# Fitting a nanobody to a PucR helix-turn-helix protein

A leucine on a target helix sits at the heart of this site, with tyrosines and charged side chains around it. The target is a PucR C-terminal helix-turn-helix domain-containing protein from Bacillaceae, and the binder is a 114-residue nanobody. Every structure and binding outcome here is computed, not measured.

Target sequence: MNVVFHRFRQKGFALFEELGAYTILHHLDNKEAVEFFIKRHLEPLLNYSEGKSMDLFHTLRVFLYNNGNIKNSAEELFIHRSSLLYRLEKIESLLEIDLNDADHRFNMMMAYKLYDLYYSKTTERI

Starting nanobody: QVQLVESGGGLVQAEGSLRLSCLVSGDELSNGLVGWYRQAPGKQREFVARIWASGSTDYADSVRGRFTISKDNSKKTLYLQMGSLQPEDTAVYYCRLFDRDYYWGQGTQVTVSS

Modelled complex:
């Protein structure tokens, strides 16, 4: 997900202040440091590929961007709550993290923000 | 709307070599994170190799030293040079682009006979 500047008032438009961390992150020019950070935190999910229907990299991204809300995340992924809980347990095991830990969540969110900023050629969103 | 087309698979004798290609439509190869995965019959799909936009590479332990991933941005092509092939390398090989939409190719079969 690229840094997004929404100008339309009807869509809950992004003001400069609403861009948050992107106001800082888009100044990072060192691709190797960005890649190292993403790899350090997300490499097991980048390697994981058990079946085409269980994309753990995307699952964690949706969960974090929904602020850890199980219901909203399962709805966005079009899966049952029990399937999401199973995936989250697998994610925690692969990454050796606790998704309820604030520092772990921060690092994961940062990794996805950097990934979306530099490697996702997608529609702008905030 | 990115399309990934693998080619170069085939039958090869043990200790042989093969080069796989993945044509990436659009401009995603230059800046994207791309890699190769494989799935042997009755096995889970597994990571093989990955190349970052910077040119940095990652390899699974099982292929390190035998396989080399590379890309040619001008030809929009990702490569996997496979050397010292063994029967255990027999699999369908898939190209993958890590993007918002999670693109996979259709796969190319590699068969290594003893």
């Amino acid at each position: 997900m690229n840094v997004v500047f929404h100008r339309f008032r009807q869509k809950g438009f992004a003001l400069f202040e609403e861009l948050g961390a992107y106001t800082i992150l888009h100044h990072l020019d060192n691709k190797e440091a960005v890649e190292f950070f993403i790899k350090r935190h997300l490499e097991p999910l980048l390697n994981y590929s058990e079946g085409k229907s269980m994309d753990l990299f995307h699952t964690l991204r949706v969960f974090l961007y929904n602020n850890g809300n199980i219901k909203n995340s399962a709805e966005e992924l079009f899966i049952h709550r029990s399937s999401l809980l199973y995936r989250l347990e697998k994610i925690e095991s692969l990454l050796e993290i606790d998704l309820n830990d604030a520092d772990h969540r921060f690092n994961m969110m940062m990794a996805y923000k950097l990934y979306d900023l530099y490697y996702s050629k997608t529609t702008e969103r905030i | 709307q990115v399309q990934l087309v693998e080619s170069g698979g085939g039958l090869v004798q043990a200790e042989g070599s093969l080069r796989l290609s993945c044509l990436v439509s659009g401009d995603e190869l230059s800046n994207g994170l791309v890699g190769w995965y494989r799935q042997a019959p009755g096995k889970q799909r597994e990571f093989v190799a990955r190349i970052w936009a910077s040119g940095s590479t990652d390899y699974a332990d099982s292929v390190r030293g035998r396989f080399t991933i590379s890309k040619d941005n001008s030809k929009k092509t990702l490569y996997l040079q496979m050397g010292s092939l063994q029967p255990e390398d027999t699999a369908v090989y898939y190209c993958r682009l890590f993007d918002r939409d999670y693109y996979w190719g259709q796969g190319t079969q590699v068969t290594v006979s003893s």

Numbering runs sequentially along each chain, without an antibody numbering scheme. The central leucine is target L46. Each trial edits the template, meaning the best design so far, and CDR1, CDR2 and CDR3 are the binder's variable loops.

## The three loops

Problem 1. Binder Y102, in CDR3, packs against target D55. Would Y102T be a gain or a loss for predicted binding?

Solution. A gain, and Y102T enters the template. Threonine hydrogen-bonds to D55, while binder F98 picks up target F57 and binder D101 bonds to target H58. A short hydroxyl side chain probably suits the carboxylate and lets the loop settle closer.

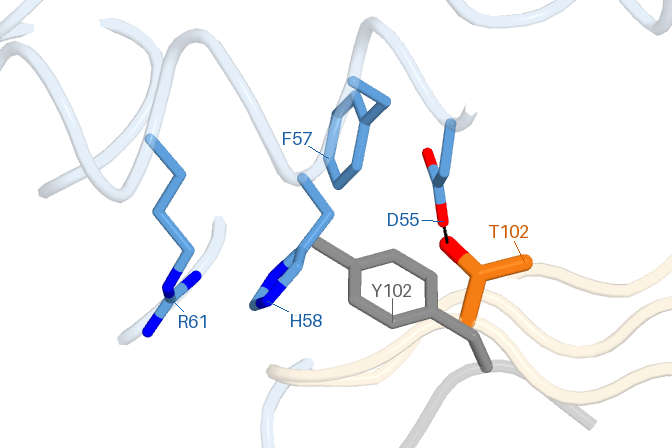
Y102T beside target D55, F57, H58 and R61, with the old side chain gray, the new one orange and target residues blue. Here and below, any dashes link polar atoms that lie close in one sampled model; the text goes by what most predictions agree on, which may be fewer bonds.

Problem 2. Binder D27, in CDR1, grazes target K121. Binder F98, in CDR3, rests on target L46 and F57 and makes a backbone hydrogen bond to target Y115. With D27L and F98G, would you predict a stronger or weaker binder?

Solution. Weaker, so the template stands. L27 finds no lasting partner and G98 only brushes target Y119. The pose shifts, and binder R45 and R96 lose contacts with the target's Y48–S49 loop. Removing the ring from a hydrophobic patch is the likely cause, though the edits come together.

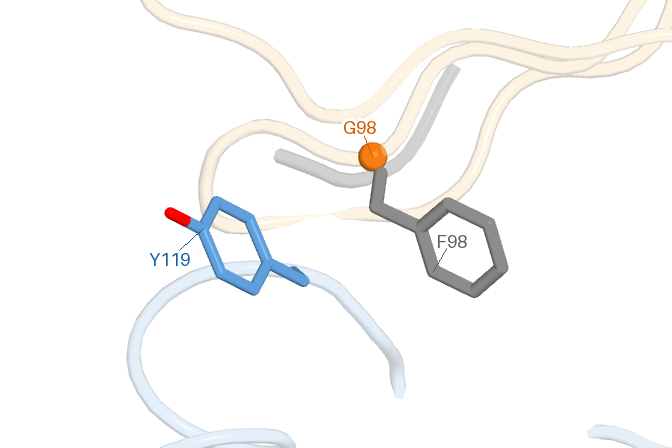
F98G near target Y119.

Problem 3. Binder L33, in CDR1, lies against target L46 and Y115. Binder D99, in CDR3, hydrogen-bonds to target S120 and the K121 backbone. Would L33W with D99N hurt the modelled grip?

Solution. Yes, severely, and both are dropped. The variant has no reliable placement on the target. Tryptophan may be too bulky here, but its effect cannot be separated from losing the aspartate's charge.

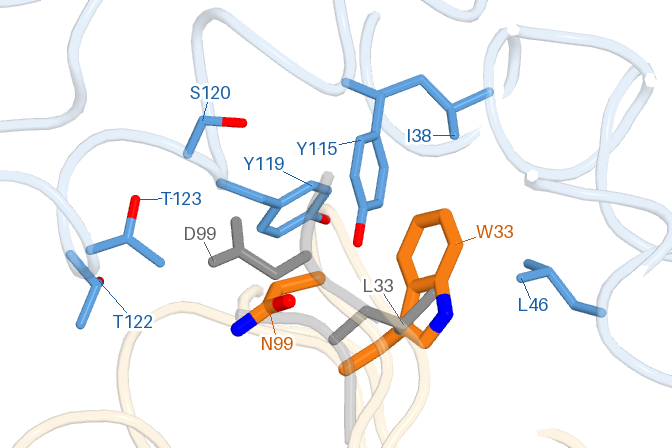
L33W and D99N with target I38, L46, Y115, Y119 and S120.

Problem 4. Binder D27 still only skims target K121, and binder A53, in CDR2, touches target Y119. Are D27L and A53G together a predicted gain or loss?

Solution. Neither, and the template stays. L27 reaches target T123, G53 nearly loses Y119, and binder D99 gives up its bond to target S120. Small effects may cancel. Since D27L is tolerated here, F98G becomes the stronger suspect in trial 2.

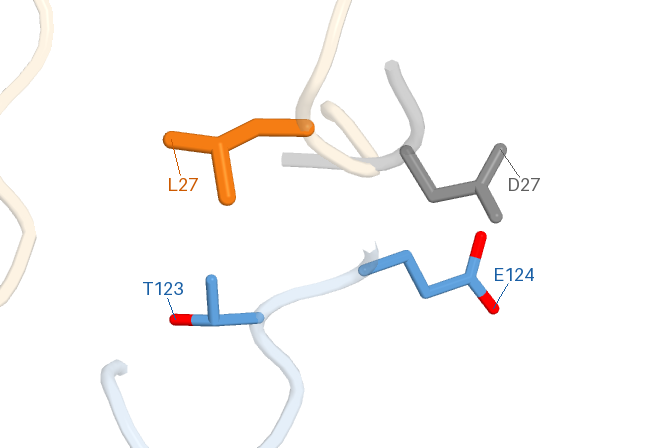
D27L near target T123 and E124.

Problem 5. Binder D99 bonds to target S120 and K121. Its neighbour R100 makes backbone hydrogen bonds with target H58 and S120, but lies near the like charge of target R61. Do D99S and R100Y make a stronger or weaker predicted binder?

Solution. Stronger, and both are carried forward. S99 makes a backbone hydrogen bond with target Y115. Y100 makes one with R61 and packs on target R61, S120 and R125, although binder D101 loses its bond to H58. Trading repulsion for aromatic packing plausibly helps, but the credit belongs to the pair.

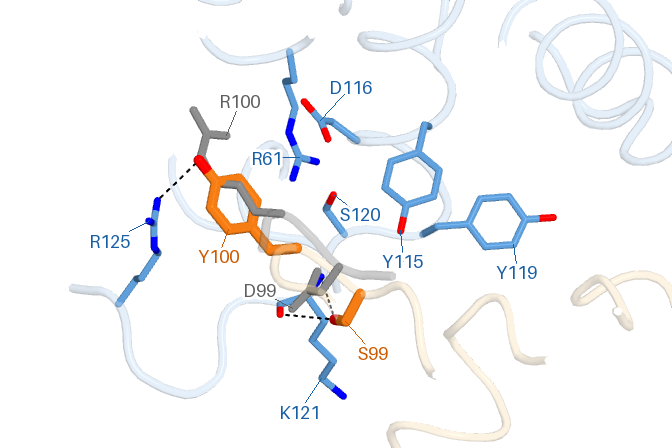
D99S and R100Y among target R61, Y115, S120, K121 and R125.

## The hydrophobic centre

Problem 6. Binder L33 sits against target L46. Would L33Y alone harm the predicted hold on the target?

Solution. Yes, greatly, so leucine stays. No dependable pose emerges. This single edit suggests that a large ring does not fit here, which could also account for the tryptophan result.

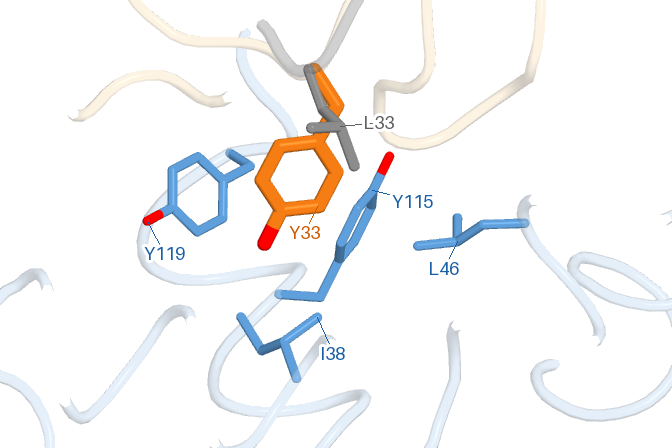
L33Y with target I38, L46, Y115 and Y119.

Problem 7. Binder L33 and F98 both touch target L46, and F98 also covers target F57 and Y115. Would L33K with F98N be a gain or a loss in modelled binding?

Solution. A large loss, and neither is kept. The binder's position again becomes uncertain. A charge and a polar amide would both be costly to bury against this greasy surface, and either could be responsible.

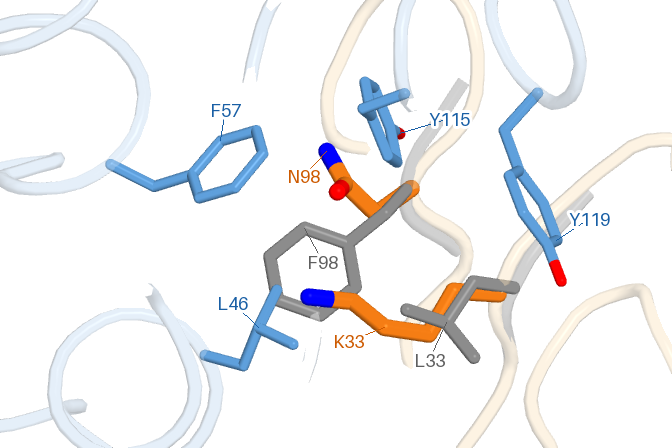
L33K and F98N beside target L46, F57, Y115 and Y119.

## The CDR3 edge and the CDR2 tip

Problem 8. Binder Y103, at the end of CDR3, has no lasting contact with the target. Is Y103W predicted to bind more strongly or more weakly?

Solution. Comparably, and the template is unchanged. Tryptophan finds no steady partner either, so its extra surface apparently goes unused.

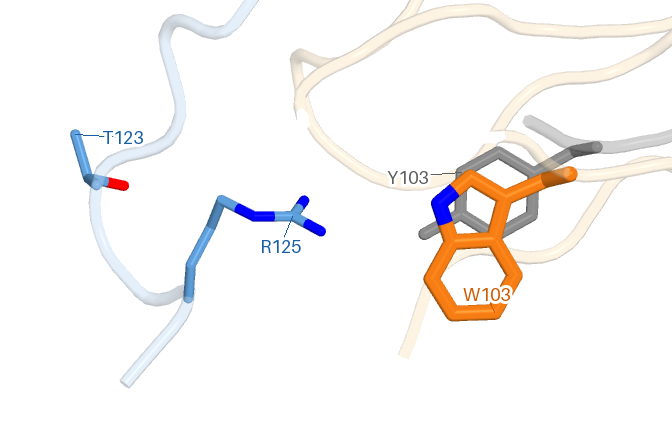
Y103W with target T123 and R125.

Problem 9. Binder A53 packs against target Y119, while binder D101, in CDR3, just grazes target R125. Would A53L with D101Y hurt the computed grip?

Solution. No, it improves, and both join the template. L53 still packs on Y119 and adds backbone hydrogen bonds with target E35 and Y119. Y101 rests on target H58, and binder S54 now touches target E32. The larger side chains probably fill space at the rim, though neither is tested alone.

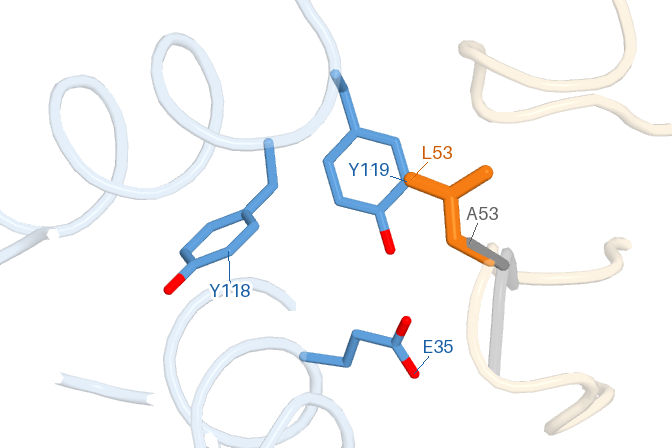
A53L beside target E35, Y118 and Y119.

Problem 10. Binder Y103 still makes no steady target contact. Would Y103F be a predicted gain or loss?

Solution. Neither, so tyrosine remains. Phenylalanine is equally unengaged. The choice of aromatic ring seems to matter little where it has no partner.

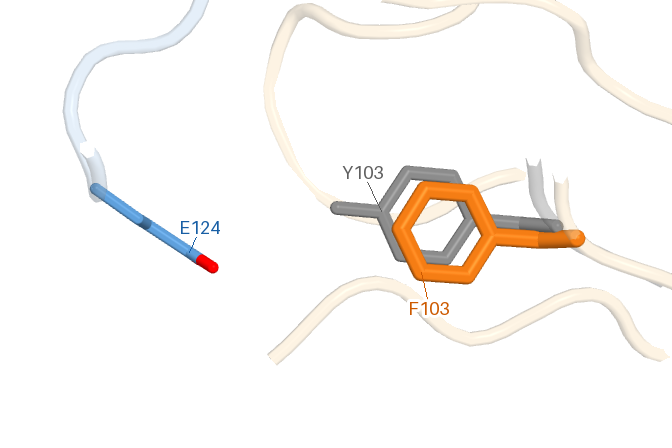
Y103F with target E124.

## CDR1 and CDR2 along the target helices

Problem 11. Binder L33 now touches both target L46 and Y119. Would you expect L33V to bind more strongly or more weakly?

Solution. More weakly in the model, and it is set aside. Valine packs on target Y115 and Y119 and makes a backbone hydrogen bond with Y115, but no longer reaches L46. Despite new contacts from binder S56 and T102, binder L53 and S54 lose some of theirs. Valine seems too short and the large rings too bulky, leaving leucine the best fit tried.

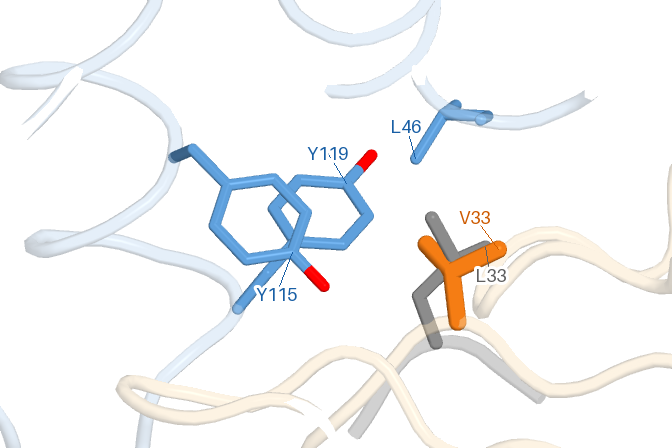
L33V beside target L46, Y115 and Y119.

Problem 12. Binder D58, in CDR2, forms a salt bridge with target K39 while lying close to the like-charged target E43. Would D58Y damage the predicted grip?

Solution. Yes, badly, so aspartate stays. Tyrosine packs on target N47 instead, and the salt bridge is gone. Binder Y101 gains target E124, but binder L53 loses its bond to target Y119 and binder S54 leaves target E32. Pairing with the lysine appears to outweigh any repulsion from E43.

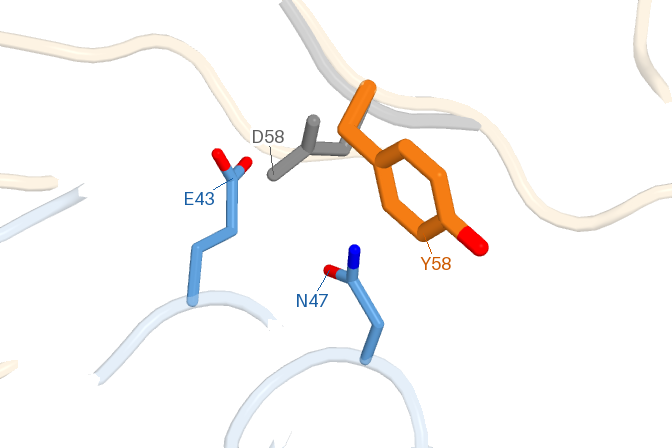
D58Y near target E43 and N47.

Problem 13. Binder R50, also in CDR2, packs on target L46 and hydrogen-bonds to target N47. Is R50W a gain or a loss for computed binding?

Solution. A large loss, and it is discarded. Tryptophan touches target E43, L46 and N47 but makes no hydrogen bond. Binder Y37, Q44 and S54 also lose packing. Arginine's flexible stem and charged tip probably serve this mixed surface, beside acidic E43, better than a rigid ring.

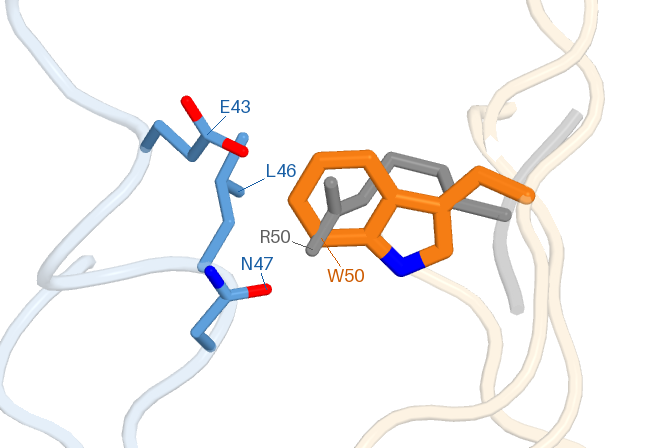
R50W against target E43, L46 and N47.

## Polar contacts at D55 and E35

Problem 14. Binder T102 both packs on and hydrogen-bonds to target D55. Would T102S give a stronger or weaker predicted binder?

Solution. Stronger, and serine enters the template. The bond to D55 survives without the packing, and binder R50 gains a hydrogen bond to the target L46 backbone. The hydroxyl seems to be the useful part, and shedding the methyl may ease the fit.

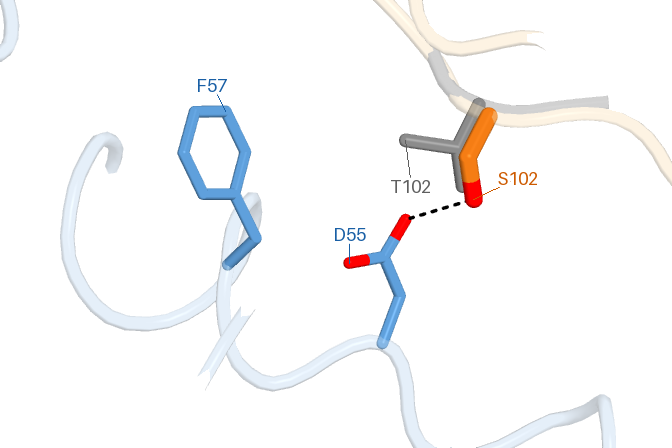
T102S beside target D55 and F57.

Problem 15. Binder S54, in CDR2, touches target E32 and bonds to target E35 through side chain and backbone. Binder R96, in CDR3, forms a salt bridge with target D55 and bonds to the target Y48 backbone. Would S54F with R96A hurt modelled binding?

Solution. Yes, it weakens, and neither is kept. F54 packs on target K31, E35 and Y118 and retains only the backbone bond, while A96 has no lasting contact. Binder S56 gains a bond to E35, but binder Q44, R45 and L53 lose contacts. The new packing probably cannot repay the lost polar interactions, though the blame cannot be divided.

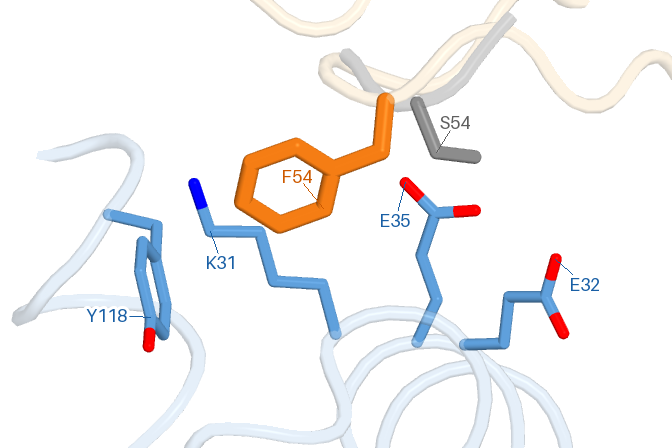
S54F among target K31, E32, E35 and Y118.

Problem 16. Binder S102 hydrogen-bonds to target D55. Would S102N be a predicted gain or loss?

Solution. A loss, so serine stays. Asparagine bonds to D55 and packs on it, but binder R50 loses its bond to the target L46 backbone. Alongside tyrosine and threonine, this suggests that a hydrogen bond to D55 helps most when it comes with little bulk.

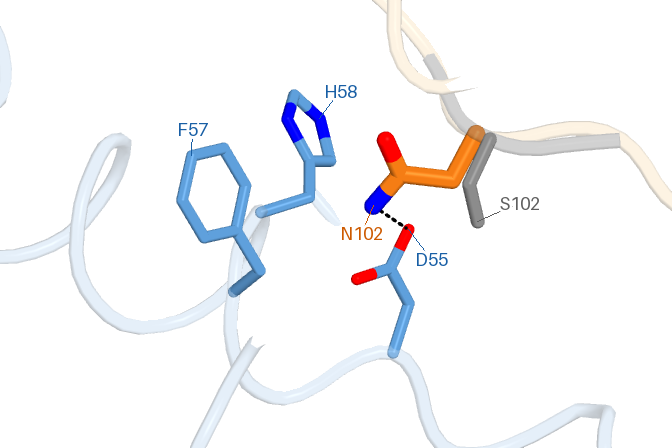
S102N beside target D55, F57 and H58.

## What this target wants

The best design comes from trial 14 and carries A53L, D99S, R100Y, D101Y and Y102S. It is predicted to bind far better than the start, with a confidently modelled interface.

Final nanobody: QVQLVESGGGLVQAEGSLRLSCLVSGDELSNGLVGWYRQAPGKQREFVARIWLSGSTDYADSVRGRFTISKDNSKKTLYLQMGSLQPEDTAVYYCRLFSYYSYWGQGTQVTVSS

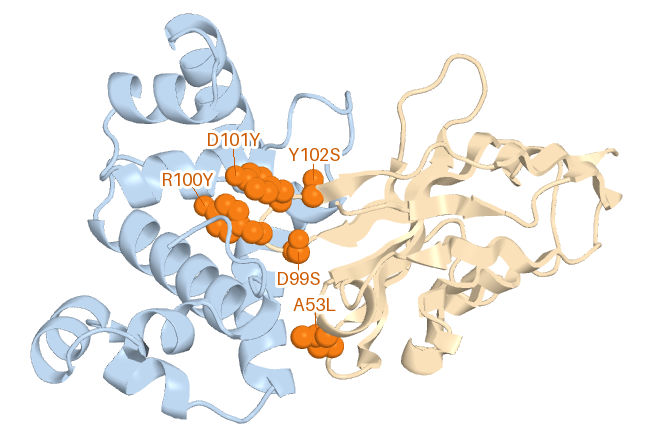
The final complex, with the target pale blue, the binder pale orange and side chains that differ from the start as orange spheres.

The predictions favor a closely fitted hydrophobic centre, with binder L33 on target L46 and Y119 and binder F98 on target L46 and F57. Binder W52 and the framework residues Y37, Q44, R45 and F47 also line the interface, but no trial tests them.

Around that centre, they favor matched polar groups: binder D58 for target K39, binder R50 for target N47 and the L46 backbone, and a small hydroxyl at binder 102 for target D55. Binder S54 and R96, facing target E35 and D55, look worth keeping, though they are only changed together. Binder L53, S99, Y100 and Y101 are favored as the pairs in which they arrive, with the tyrosines packing around target H58 and R61.

The predictions argue against enlarging or shortening binder L33, stripping the ring from F98, adding bulk at 102, or trading R50 or D58 for aromatics. Aromatic swaps at binder 103 offer no expected gain.